Mutating a nanobody against a Cro/Cl family transcriptional regulator

The target was a Cro/Cl family transcriptional regulator from Pseudomonadota.

Target sequence: MDALSRAVEIAKGQAALASAIGVKQQHVWNWLSRGRVPAEHCPAIERATAGAVRCEELRPDVAWGVLREQVEPTPEPAKAGA

Starting nanobody, numbered sequentially along the chain: EVQLVESGGGLVQPGGSLRLSCVGSGRTSSIISTGWYRQAPGQEPEFLARILDTGKIYYADSVKGRFTISRDLAKSTVYLQMDYLKPEDTAVYYCNALISEGFRQAWGQGTQVTVSS

Predicted starting complex, target first:
């Protein structure tokens, strides 16, 4: 809940976040209303915030450690200028 | 296009301080937030701090109380003040901008910070 609201603020609005992650604004609105983000959308939200909001914050109930071995974090890795 | 250039890195003793600068150029009016990250060899990038165009600031828990993000809008520059530096702060530090057009990101090339006796 708080993590999603923070992601919305970082993106400058629900519509902007929705566009950044490839969903409709009403999906983001519904997630805020329900207090729950679908786990499948958490990686895109993390990327859209350049890692400032992490999957573990959005869905603490999911075992992201296993997924981290396959889907590495957050923003463009460590190539300077990438 | 937005380009970012970091500066201010260097060699410092434990307990010392450094201030990093991230100077933006190009279409800087399209930047919606700017943040600092670091990456040590063999490790994943770590988020440190982010300042929104509204002035709101977020910090990673690992650096709260030691690092301070700030900005000078007239110079299109975002700073990271780093105090009480420790050897584990040794890394390449990068700045990142989130950009409204296409919701893209810009990264600088990085500035090395080395904390060692």
């Amino acid at each position: 809940m708080d993590a999603l609201s923070r992601a919305v603020e970082i993106a400058k609005g629900q519509a902007a976040l929705a566009s950044a992650i490839g969903v409709k604004q009403q999906h983001v609105w519904n997630w805020l209303s329900r207090g729950r983000v679908p786990a499948e959308h958490c990686p895109a939200i993390e990327r859209a915030t350049a890692g400032a909001v992490r999957c573990e914050e959005l869905r603490p109930d999911v075992a992201w450690g296993v997924l981290r071995e396959q889907v590495e974090p957050t923003p463009e890795p460590a190539k300077a200028g990438a | 296009e937005v380009q970012l250039v970091e500066s201010g890195g260097g060699l410092v003793q434990p307990g010392g301080s450094l201030r990093l600068s991230c100077v933006g150029s190009g279409r800087t009016s399209s930047i919606i937030s700017t943040g600092w990250y670091r990456q040590a060899p063999g490790q994943e990038p770590e988020f440190l701090a982010r300042i929104l165009d509204t002035g709101k600031i977020y910090y990673a828990d690992s650096v709260k109380g030691r690092f301070t993000i700030s900005r000078d809008l007239a110079k299109s520059t975002v700073y990271l003040q780093m105090d009480y530096l420790k050897p584990e702060d040794t890394a390449v530090y990068y700045c990142n901008a989130l950009i409204s057009e296409g919701f893209r990101q810009a990264w600088g090339q990085g500035t090395q910070v080395t904390v060692s006796s």

All structures here were computer models of the complex, and all binding outcomes were predictions drawn from them, not measurements.

The first variant, F103Y, decreased predicted affinity relative to the starting nanobody. F103, in CDR3, had rested against the target's A11, A20 and A48. The tyrosine variant could not be placed reliably, but its added hydroxyl may have been unwelcome among alanines, whose methyl groups offer no hydrogen bond. The starting nanobody remained the parent, the best design so far and the basis for the next mutation.

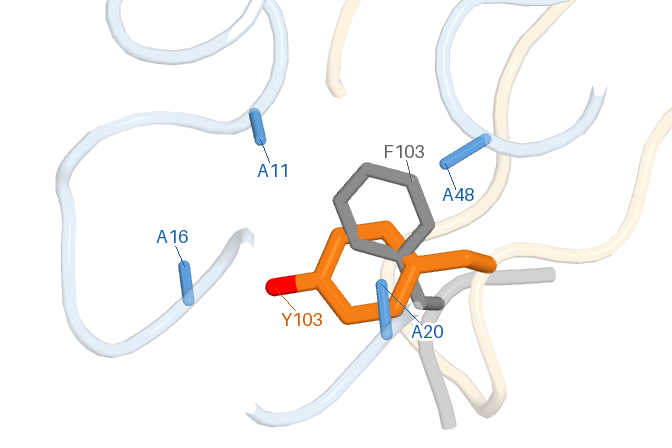
F103Y is shown near target A11, A16, A20 and A48, with the old side chain gray, the new one orange and target residues blue. In every panel, a dashed line is a polar contact in that particular model; the text follows the consensus of the predictions, so the two can differ.

L98T brought a large decrease in predicted affinity. The parent's L98, also in CDR3, lay against target T49, while the variant had no dependable binding pose. Threonine is shorter and more polar than leucine, so it probably covered that surface poorly.

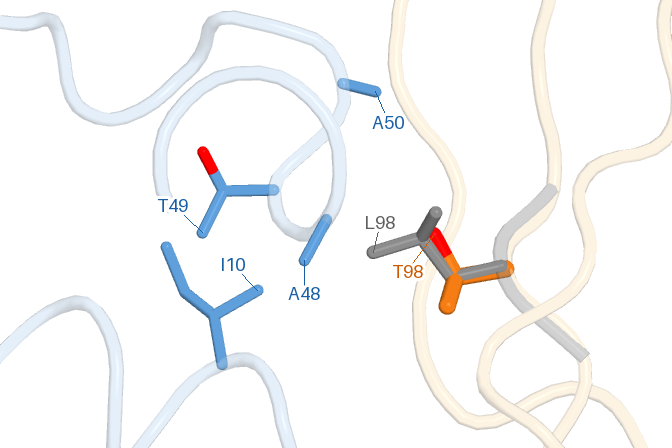
L98T is overlaid on the parent's pose near target I10, A48, T49 and A50.

With K56E+Y58R, predicted affinity fell sharply. Both CDR2 residues had engaged target E9, K56 through a salt bridge and Y58 through a hydrogen bond, and Y58 had also leaned on target R6 and I10. The variant's placement was uncertain. It may have suffered from putting glutamate near E9, arginine near R6, or both, but the two effects could not be separated.

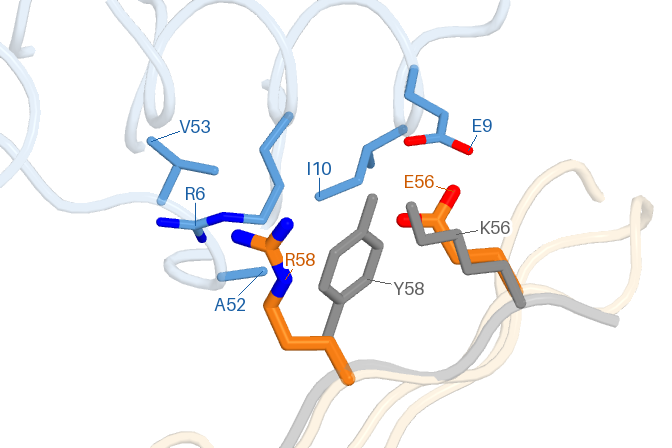
K56E+Y58R is overlaid on the parent's pose near target R6, E9 and I10.

D53W+N96V also decreased predicted affinity greatly. D53 in CDR2 had formed a salt bridge with target K12, whereas N96 in CDR3 had only grazed target A50. No trustworthy pose emerged. Trading a charge partner for a bulky neutral ring was a plausible cost, although the valine could have contributed too.

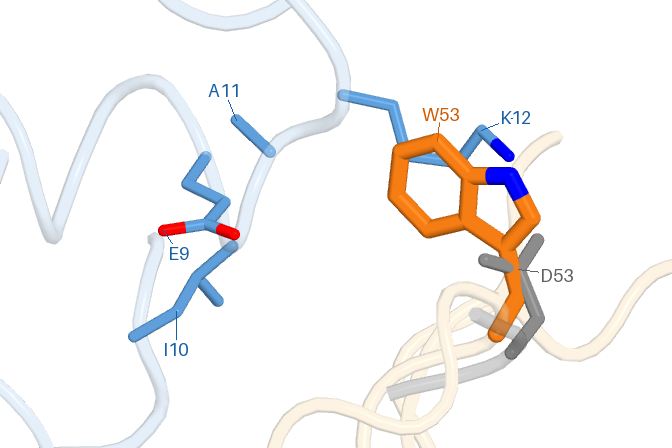
D53W is overlaid on the parent's pose near target E9, I10, A11 and K12.

Y58W lowered predicted affinity and left the binding geometry unresolved. Tryptophan kept an aromatic surface but had a different outline and no hydroxyl. It probably could not combine packing on target R6 and I10 with a hydrogen bond to E9 as tyrosine had.

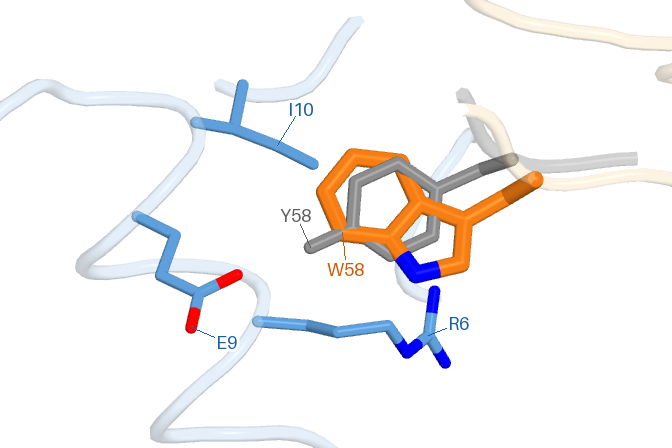
Y58W is shown with target R6, E9 and I10.

Predicted affinity dropped steeply with L98V, and the model did not settle on a pose. Valine is nonpolar, so polarity alone could not explain the trouble at this position. Like threonine, it is shorter than leucine and may have fallen short of target T49.

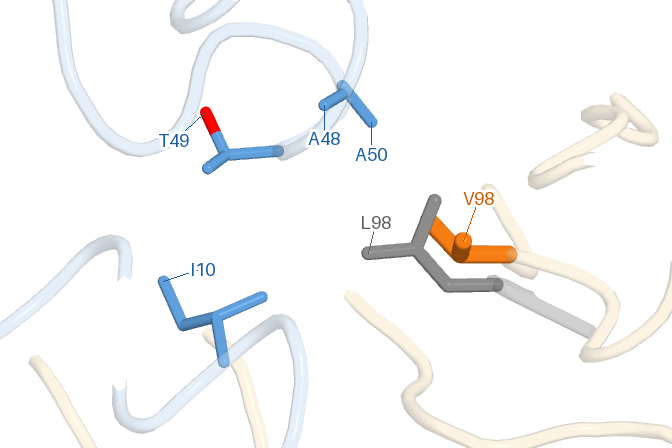
L98V is shown with target I10, A48, T49 and A50.

L98Y produced a large decrease in predicted affinity as well. Tyrosine had ample length, but its rigid ring may have been too bulky for the space beside target T49. Without a reliable pose, this remained an inference.

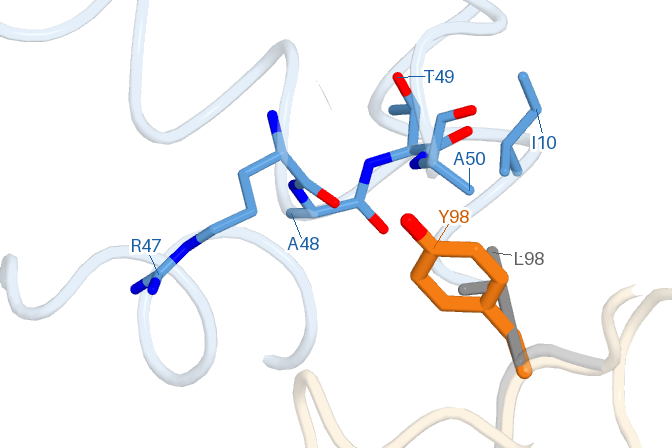
L98Y is overlaid on the parent's pose near target I10, R47, A48, T49 and A50.

For L98I, predicted affinity was far below the parent's, again with no convincing pose. Isoleucine matches leucine in size and hydrophobicity but branches one carbon closer to the backbone. Together, the four substitutions suggested that leucine's particular shape mattered, whether for meeting target T49 or for supporting the CDR3 loop.

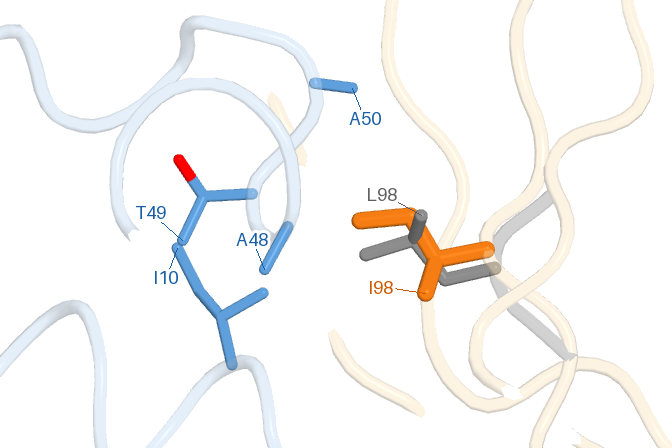
L98I is shown with target I10, A48, T49 and A50.

N96D decreased predicted affinity sharply and left the nanobody's position in doubt. The faint contact between N96 and target A50 did not explain so large an effect. Aspartate has nearly the same shape as asparagine, so a charge in a sheltered spot or the loss of an internal hydrogen bond may have been responsible.

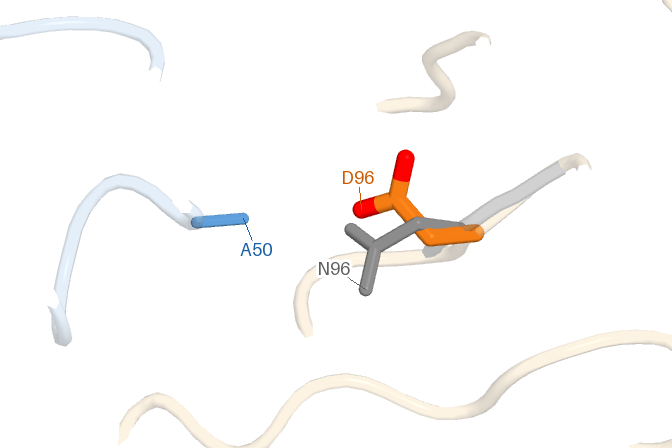
N96D is overlaid on the parent's pose beside target A50.

F103M increased predicted affinity. Methionine kept the contacts that phenylalanine had made with target A11, A20 and A48, and also reached target I10. A flexible nonpolar chain probably followed this surface more closely than either aromatic ring could. This variant became the parent.

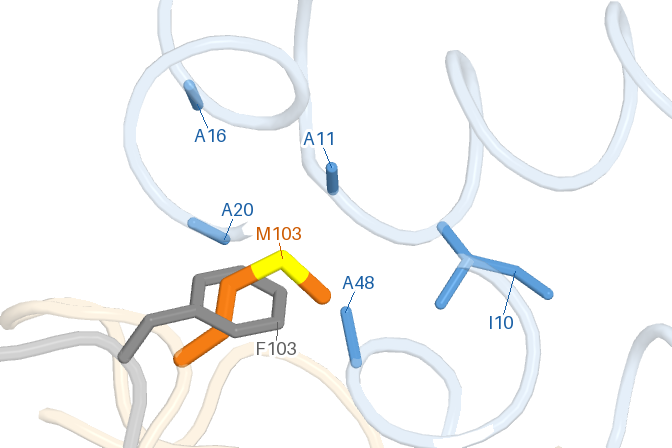
F103M is shown with target I10, A11, A16, A20 and A48.

L52I left predicted affinity essentially unchanged. Both side chains at this CDR2 position packed against target E9 and I10, although the binder's M103 lost touch with I10 in the variant. The shift in branching that had been so costly at position 98 appeared tolerable here. With nothing gained, the parent kept L52.

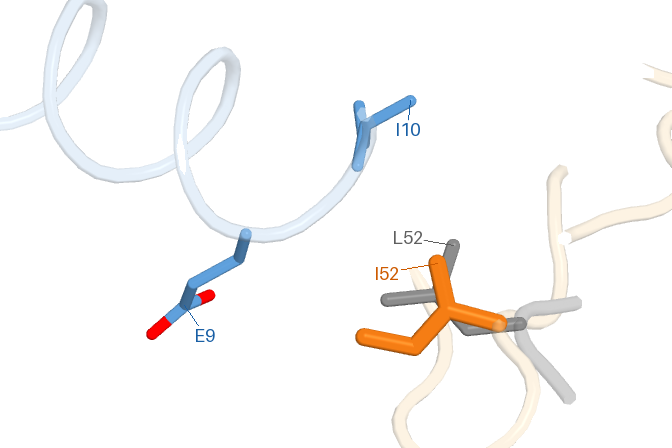
L52I is shown with target E9 and I10.

With R50I, predicted affinity rose greatly. The binder's R50, in CDR2, had lain against target I10, and the new isoleucine touched the same residue. The likely difference was chemical: a long, charged side chain, which is costly to shield from water, gave way to a compact hydrocarbon that matched its partner. R50I joined F103M in the new parent.

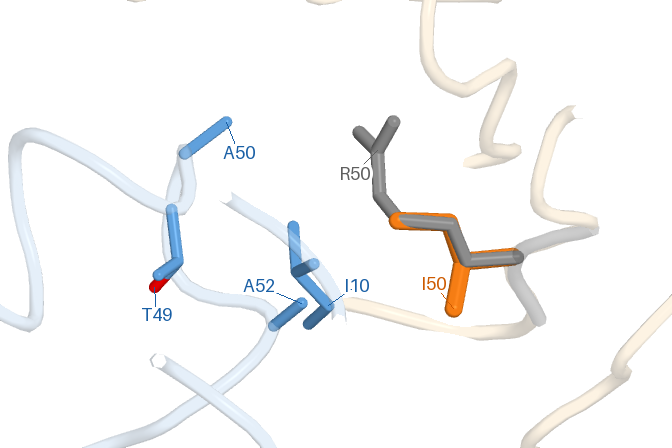
R50I is shown with target I10, T49, A50 and A52.

L52V+M103F led to a large decrease in predicted affinity. The shorter V52 still touched target I10 but no longer reached E9. F103 sat against target A16 and A20, giving up methionine's contacts with I10, A11 and A48. Elsewhere, the binder's E44 gained a salt bridge to target R54 and its Y58 gained contact with I10, evidently without making up the difference. Either mutation, or both, could have caused the decline.

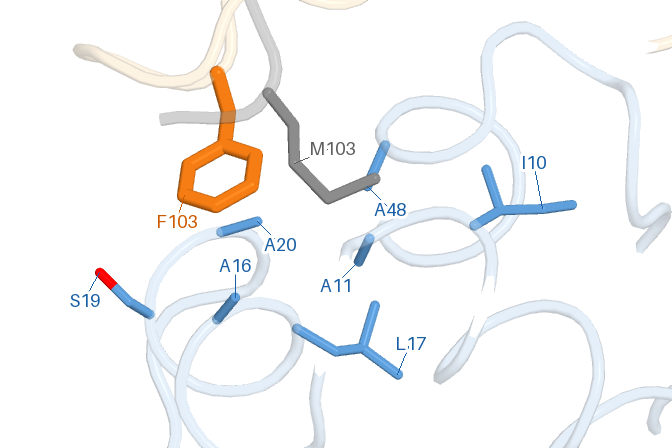
M103F is shown with target I10, A11, A16, L17, S19, A20 and A48.

I50W reduced predicted affinity severely, and no credible pose was found. Tryptophan is hydrophobic but much larger than the isoleucine that had met target I10. Read alongside the arginine result, this suggested that the site favored a side chain that was compact as well as nonpolar.

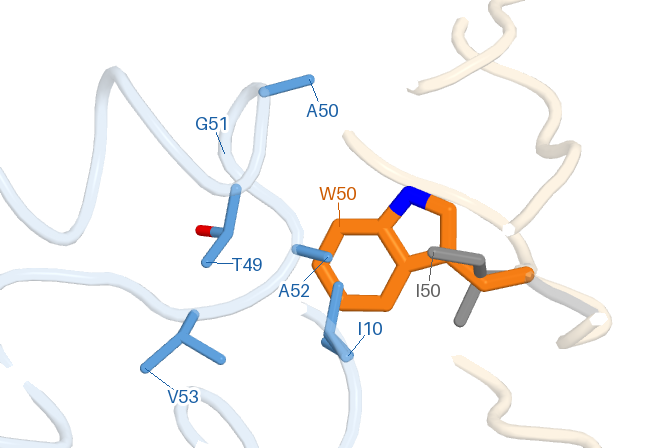
I50W is overlaid on the parent's pose near target I10, T49, A50, G51 and A52.

Predicted affinity decreased with I32S+M103F. I32 in CDR1 had covered target A11 and K12, but serine touched only K12, and the binder's D53 lost its packing against that lysine. F103 again lay on target A16 and A20, and the salt bridge from binder E44 to target R54 reappeared. Both mutations gave up contact with A11, a plausible reason for the decrease, though their shares were unknown.

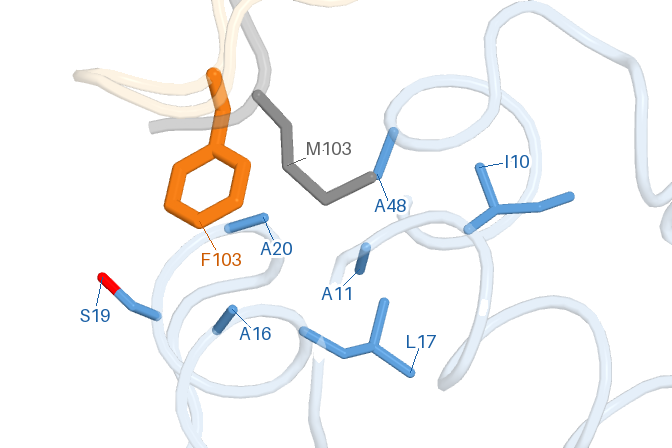
M103F is drawn among target I10, A11, A16, L17, S19, A20 and A48.

S33A+G102M raised predicted affinity. S33 in CDR1 had only brushed target I10, and alanine made no consistent contact with the target. In CDR3, G102 had scarcely reached target A20, whereas methionine supplied a side chain that packed on target S19. That added surface could explain the increase, but alanine might also have helped by shaping its loop, and neither mutation was tried alone. Both were carried into the next parent.

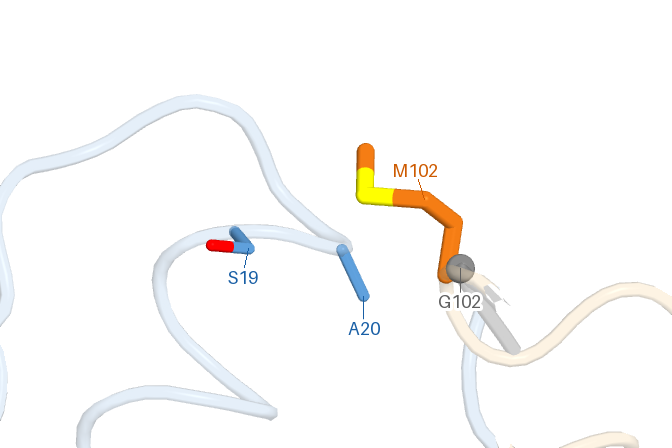
G102M is shown with target S19 and A20.

I32F caused a steep decrease in predicted affinity. Phenylalanine still touched target A11 and K12, as isoleucine had. The losses appeared in CDR3, where M102 came away from target S19 and M103 from target T49. The larger ring may have shifted the nanobody enough to loosen another loop, even while keeping its own contacts.

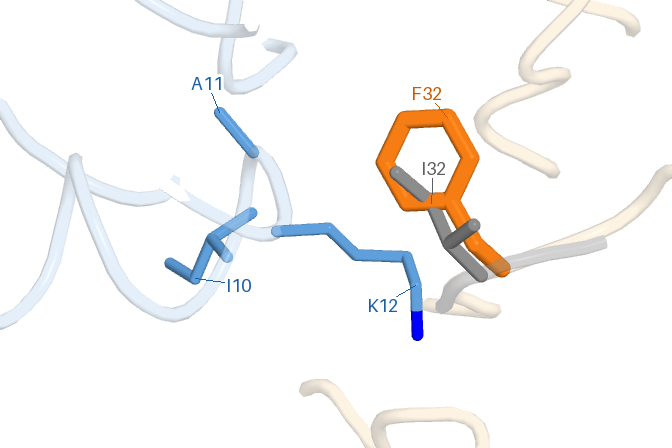
I32F is shown with target I10, A11 and K12.

Under I32G+D53S, predicted affinity declined greatly. Glycine lost the contact with target A11, serine lost the salt bridge to target K12, and both barely reached that lysine. The wider interface rearranged too: the binder's F47, M102 and M103 left target G51, S19 and A11, respectively. New contacts from binder K56, E101 and M102 to target E9, A16 and A11, in that order, did not compensate. The pair probably released the hold around K12, though neither mutation was isolated, and the parent was kept.

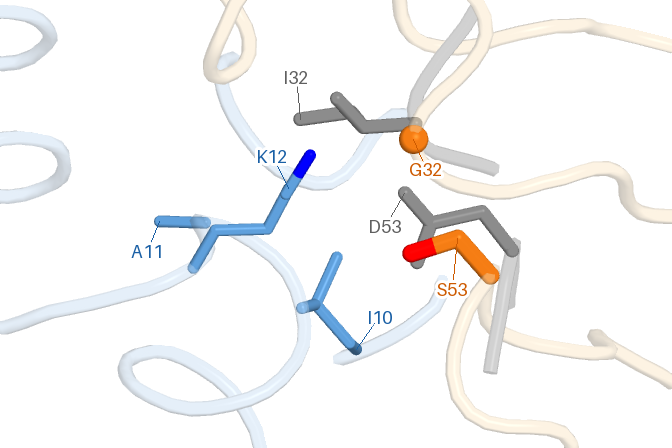
I32G+D53S is shown with target I10, A11 and K12.

The best design overall carried S33A+R50I+G102M+F103M. Its predicted affinity was far higher than the starting nanobody's, and its interface was modeled with confidence.

Final sequence: EVQLVESGGGLVQPGGSLRLSCVGSGRTSSIIATGWYRQAPGQEPEFLAIILDTGKIYYADSVKGRFTISRDLAKSTVYLQMDYLKPEDTAVYYCNALISEMMRQAWGQGTQVTVSS

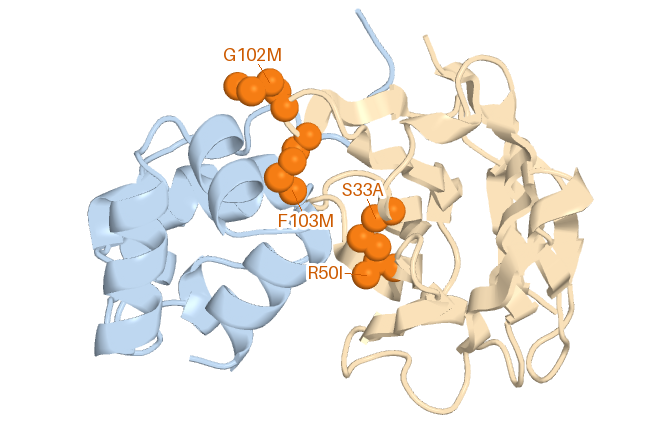
The final complex is shown with the target pale blue, the binder pale orange and the side chains that differ from the start as orange spheres.

The predictions favored a binder that covered the target's largely nonpolar surface around I10, A11, A20, A48 and T49 with closely fitted side chains. That meant a compact hydrophobic residue at binder position 50, leucine specifically at 98, and flexible methionine at 103. Isoleucine suited position 32 beside target A11 and K12, and either leucine or isoleucine served at 52. Methionine at 102, reaching target S19, was favored in combination with alanine at 33.

Around that surface, the favored design kept its polar partners: binder D53 paired with target K12, Y58 hydrogen-bonded to target E9, and Y37 and Q105 bonded to the backbone of target A50 and R47, respectively. The binder's framework residues F47, Y94 and W107 added packing on target G51 and A52, on A78, and on P77. Those three, like Y37 and Q105, were never varied, so their importance rested on the modeled contacts alone.

The predictions disfavored aromatic rings at binder positions 32, 50, 98 and 103, shorter or differently branched residues at 98, arginine at 50, tryptophan at 58 and aspartate at 96. Paired mutations that removed the partners of target E9 or K12 also fared poorly. Across these models, a side chain's shape appeared to count for as much as its hydrophobicity.